The target is a CYTH domain-containing protein from Bacillota.

Target sequence: MNTEYEIRVLEIDKEKLIKKLEELGAEFKGDNEQKRYVYDIIPKEDGKWIRLRTNGRKTTLTYKNVVKTTIDGTKELEVEVSDFEKTNELLENMGIKSRGYQENKRTQYILNGVEIDIDSWPMIPTYVEIEGKNEEEVMNTLEILELPKDKVTTLDVDSVYKKYGIDLKDIKVLKFN

Starting minibinder: QQLSEEELDALARMLFRLGMALRRNKRRARDRGGDDDGERLDRAMEAVDKLFQMVLRMMARRRKQ

All structures and binding changes here are computed predictions, not measurements.

## Step 1: Positions 13 and 53

The starting design is the first reference. The binder swaps are R to E at position 13, which salt-bridges target E136, and Q to H at position 53, which hydrogen-bonds to target V152's backbone. Predictions suggest they may render the binder far less potent. No reliable pose emerges, possibly because glutamate repels target E135 and E136. The reference stays.

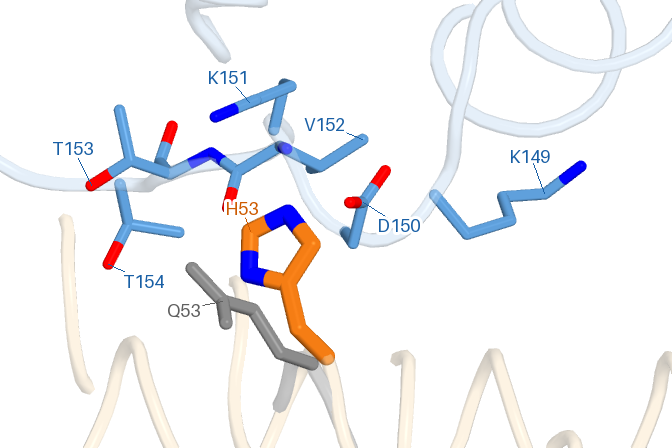
Q to H at position 53, overlaid on the reference pose near target V152, with the old side chain gray, the new orange and target residues blue. Throughout, dashed lines are the polar contacts of just the one model drawn; the text follows the consensus of the predictions, so the two can differ.

## Step 2: Positions 19, 23 and 52

This step evaluates G to L at position 19, R to E at 23 and F to S at 52. Binder G19 grazes target T154, R23 salt-bridges target E6, and F52 rests on target I7, V152 and T154. The result is a far looser predicted binder, with no dependable placement, and is dropped. Crowding, repulsion and lost packing could each contribute.

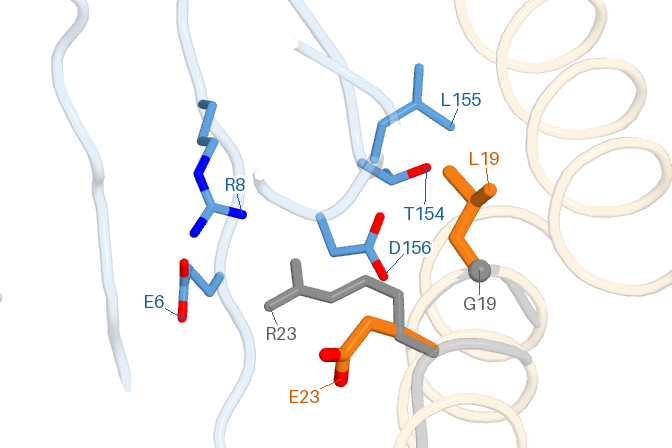
Swaps R23E and G19L, overlaid on the reference pose near target E6 and T154.

## Step 3: Positions 12, 26 and 31

Binder A12 brushes target M139, K26 pairs with target D156 and D158, and D31 lies against target W49. With A to S at position 12, K to H at 26 and D to L at 31, predicted binding weakens, so the reference stands. The leucine adds target V66, but the histidine loses both salt bridges, which may cost more.

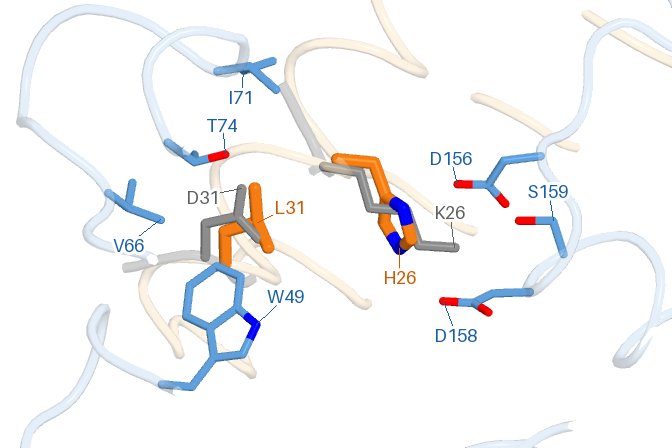
Swaps D31L and K26H, with target W49, V66, D156 and D158.

## Step 4: Positions 52 and 53

Binder F52 and Q53 both contact target V152. Should the binder carry F to Y at position 52 and Q to H at 53, its affinity is expected to fall, and neither is kept. In a shifted pose, both hydrogen-bond to the target backbone, but binder R13 and F16 lose some packing, perhaps outweighing those bonds.

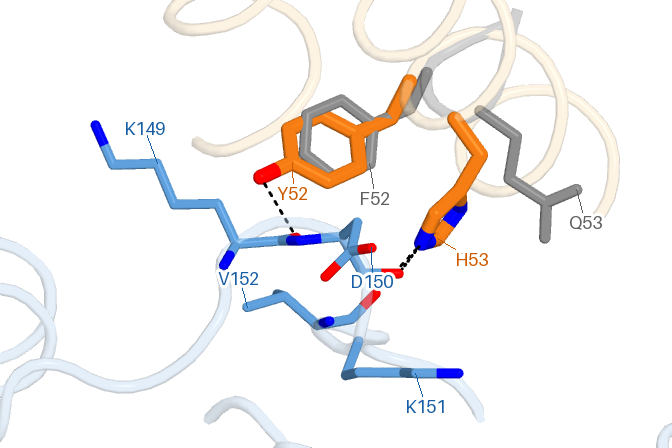
Swaps Q53H and F52Y near target K149, D150 and V152, with the old binder overlaid on the new pose.

## Step 5: Positions 13 and 56

Binder R13 lies against target E135 and E136, and L56 against target V152. Under R to I at position 13 and L to F at 56, modelled binding is far worse, leaving the reference unchanged. The pose is uncertain, so lost charge pairing and excess bulk are only guesses.

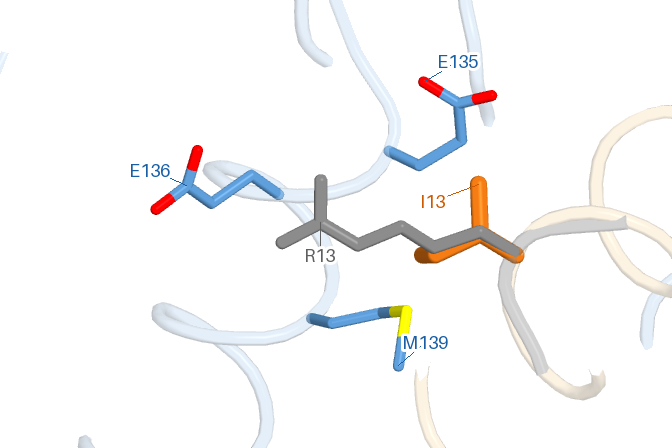
Swap R13I, overlaid on the reference pose near target E135, E136 and M139.

## Step 6: Positions 26 and 46

Binder K26 salt-bridges target D156 and D158, while E46 skims target L155. The thing to know about K to Y at position 26 with E to L at 46 is that the predicted interaction hardly changes. The tyrosine hydrogen-bonds to target D158, the leucine meets target L155, and binder R27 and R30 pick up target D156, plausibly compensating for the lysine. Neither swap is retained.

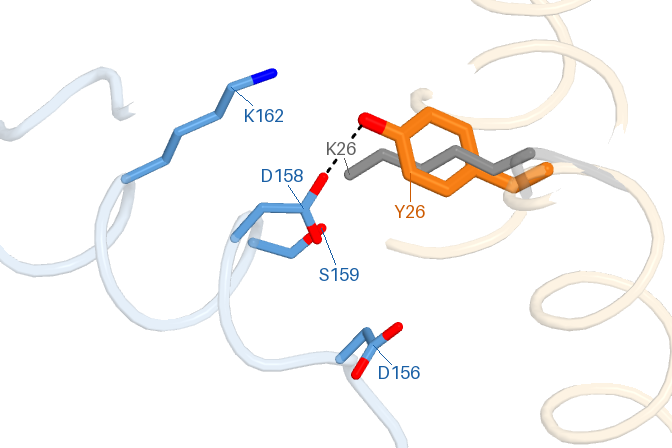
Swap K26Y, with target D156, D158 and S159.

## Step 7: Positions 16, 52 and 56

Binder F16 covers a patch including target Y5, I7 and M139, while F52 and L56 share target V152. Swapping F to L at position 16, F to Y at 52 and L to I at 56 is predicted to render the binder more potent. This becomes the reference.

The pose shifts: the leucine meets target V152, the tyrosine hydrogen-bonds to target K149's backbone, and the isoleucine contacts target K149 and D150. The same tyrosine accompanied a loss in step 4, so its value may depend on its neighbours.

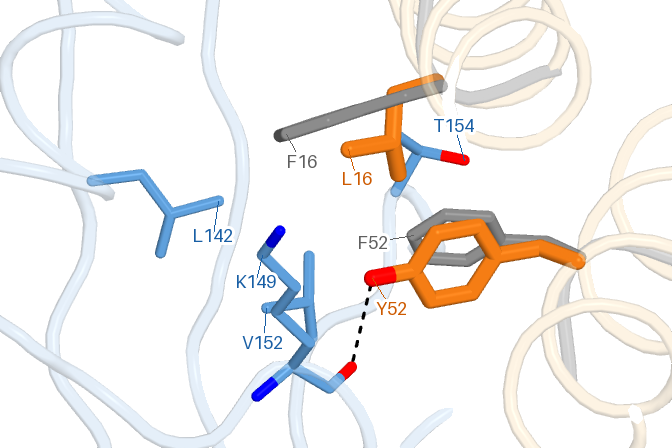
Swaps F16L and F52Y near target K149 and V152, with the old binder overlaid on the new pose.

## Step 8: Positions 31 and 45

Under evaluation are D to N at position 31, now grazing target D72 through T74, and M to I at 45, which contacts target L155. The modelled binder is about as tight as the reference, which stays. The asparagine finds no lasting partner, while the isoleucine keeps the L155 contact, apparently an adequate hydrophobic substitute.

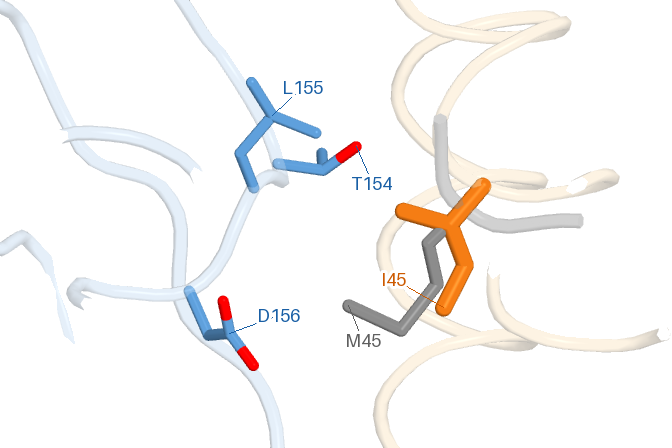
Swap M45I, with target T154, L155 and D156.

## Step 9: Positions 27 and 42

Binder R27 salt-bridges target E6, and D42 sits near the similarly charged target D156. With R to K at position 27 and D to E at 42, predicted binding holds about steady. The lysine loses the bridge while the glutamate gains one to target K162, possibly an even trade. The reference remains.

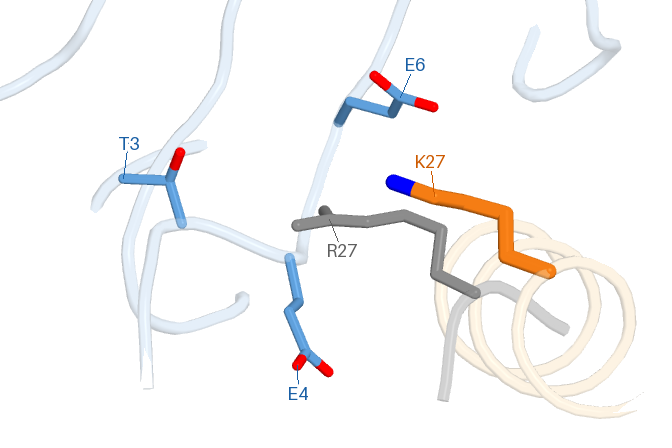
Swap R27K, with target T3, E4 and E6.

## Step 10: Positions 34 and 42

Binder G34, in a loop, has no consistent partner, and D42 still neighbours target D156. Should the binder carry G to D at position 34 and D to Q at 42, its computed affinity rises, and both carry forward. Position 34 remains unengaged, while the glutamine hydrogen-bonds to target S159. Removing a negative charge beside an acidic patch may help, though neither swap is tested alone.

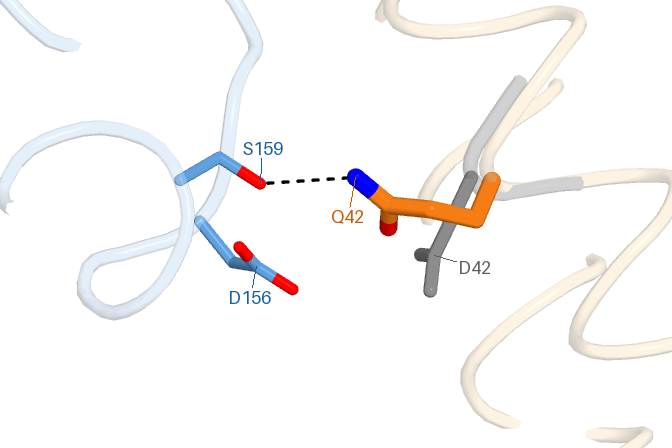
Swap D42Q, with target D156 and S159.

## Step 11: Positions 16 and 17

Binder L16 nestles among target I7, M139 and V152, and R17 salt-bridges target E135. Under L to Y at position 16 and R to H at 17, predicted binding is much worse, and both are discarded. The pose moves, the tyrosine reaches target Y5, E6 and T154, and the histidine disengages. Disrupted hydrophobic packing and the missing bridge are likely costs.

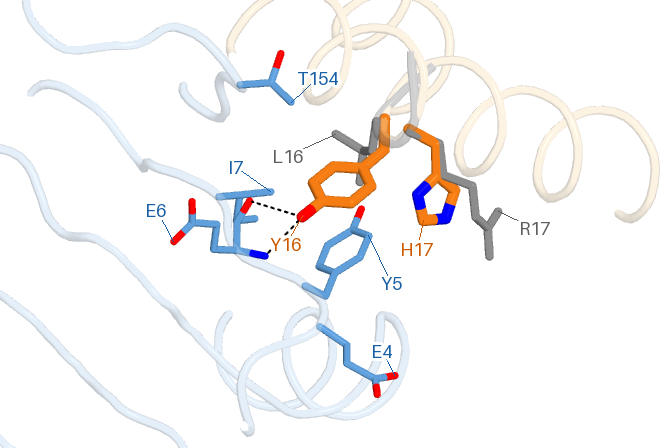
Swaps L16Y and R17H near target Y5, E6 and T154, with the old binder overlaid on the new pose.

## Step 12: Positions 19 and 28

Binder G19 and R28 lightly touch target T154 and E4, respectively. Together, G to E at position 19 and R to E at 28 greatly weaken the modelled interaction, so the reference holds. Binder E19 hydrogen-bonds to target T154, but E28 has no stable contact and D49 loses its bridge to target K163. Burying a charge where glycine sat may cost more than the new bond repays.

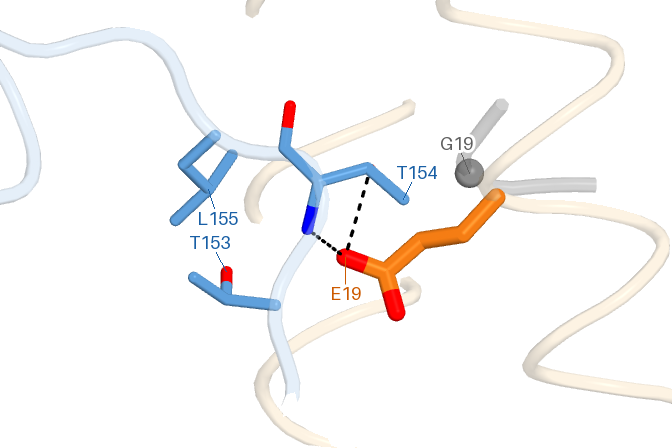
Swap G19E, with target T153, T154 and L155.

## Step 13: Positions 13 and 56

Binder R13 now rests on target M139, and I56 on target K149 and D150. Swapping R to W at position 13 and I to H at 56 may, by prediction, render the binder far less potent. The tryptophan keeps target M139, but the histidine loses target D150, and binder D9 loses its bridge to target K149. The rings may fit poorly, and neither is adopted.

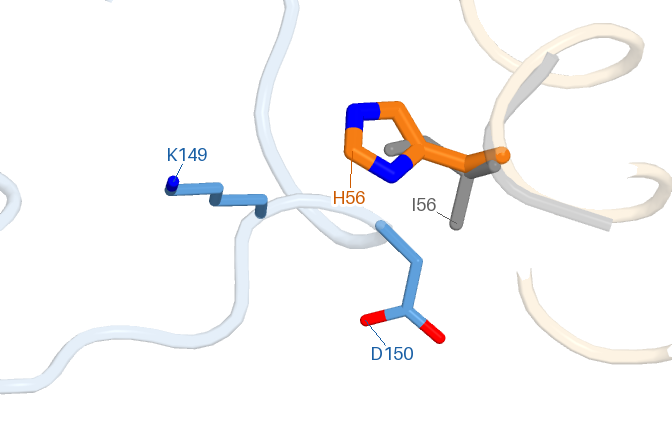
Swap I56H, with target K149 and D150.

## Step 14: Positions 13, 16 and 32

This step tests R to Y at position 13, L to K at 16 and R to K at 32. Binder R13 and L16 share target M139, while R32 skims target V67, K68 and T70. The result is a far looser predicted binder and is set aside. Contacts at these positions change little and explain little, though burying lysine among target I7, M139 and V152 is probably costly.

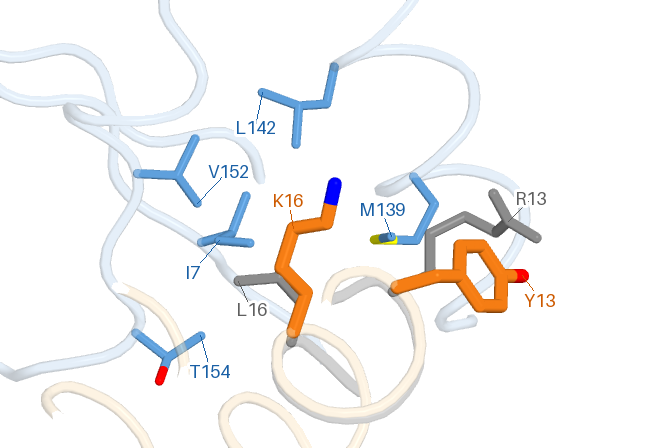
Swaps L16K and R13Y, with target I7, M139 and V152.

## Step 15: Positions 27 and 46

Binder R27 pairs with target E6, and E46 just reaches target L155. With R to K at position 27 and E to L at 46, predicted binding improves, giving a new reference. The lysine disengages, the leucine settles against target L155 and K162, and a pose shift lets binder R13 salt-bridge target E135. Added packing may help, but each swap appeared earlier in a neutral pair, so context seems to matter.

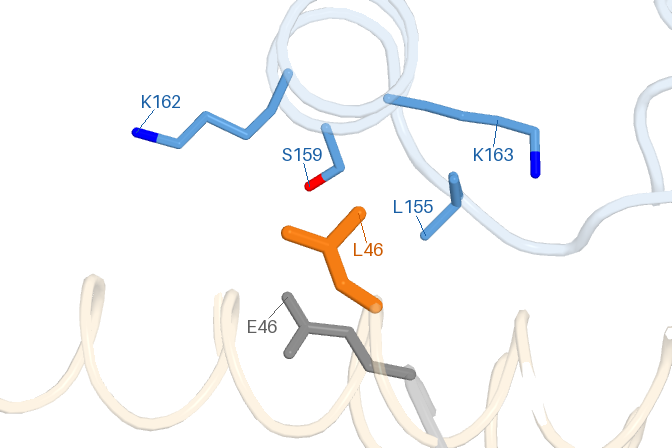
Swap E46L, with target L155 and K162.

## Step 16: Positions 32, 42 and 49

Binder R32 grazes target D46, G47 and V66, Q42 hydrogen-bonds to target D158 and S159, and D49 engages target T153, L155 and K163. Should the binder carry R to K at position 32, Q to E at 42 and D to G at 49, its expected affinity falls sharply. The glutamate bridges to target K162 but sits near target D158, and the glycine holds no contact. Repulsion and lost anchoring probably combine, and the reference stays.

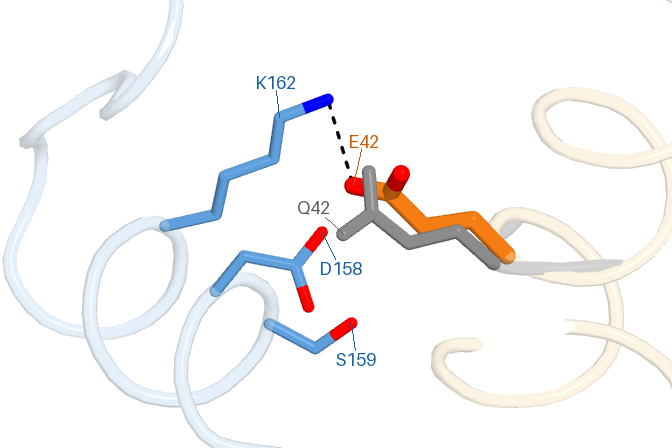
Swap Q42E, with target D158, S159 and K162.

## What this target wants

The best design comes from step 15 and is predicted to bind far better than the start. It carries F16L, R27K, G34D, D42Q, E46L, F52Y and L56I.

Final sequence: QQLSEEELDALARMLLRLGMALRRNKKRARDRGDDDDGERLQRAMLAVDKLYQMVIRMMARRRKQ

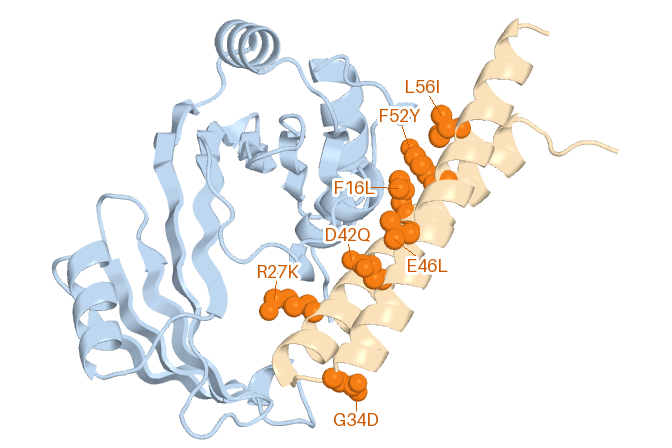
The final complex, with the target pale blue, the binder pale orange and changed side chains as orange spheres.

On the binder's first helix, the predictions favor positive charges flanking a hydrophobic centre. Binder R13 and R17 pair with target E135, while K26 and R30 meet the target's acidic D156 and D158 patch. Between them, binder L16 and M20 pack around target T154, and R23 hydrogen-bonds to the target backbone.

On the second helix, they favor neutral, polar Q42, hydrophobic residues at 45 and 46 against target L155, and D49 facing target T153 and K163. Binder Y52 and Q53 hydrogen-bond to the backbone of the target loop from K149 to V152, with I56 packed alongside.

Because swaps always come in groups, individual preferences remain inferences. Still, the predictions argue against replacing the binder's R13, placing lysine or tyrosine at 16, enlarging G19, putting acids beside target acids, or removing the side chain at 49.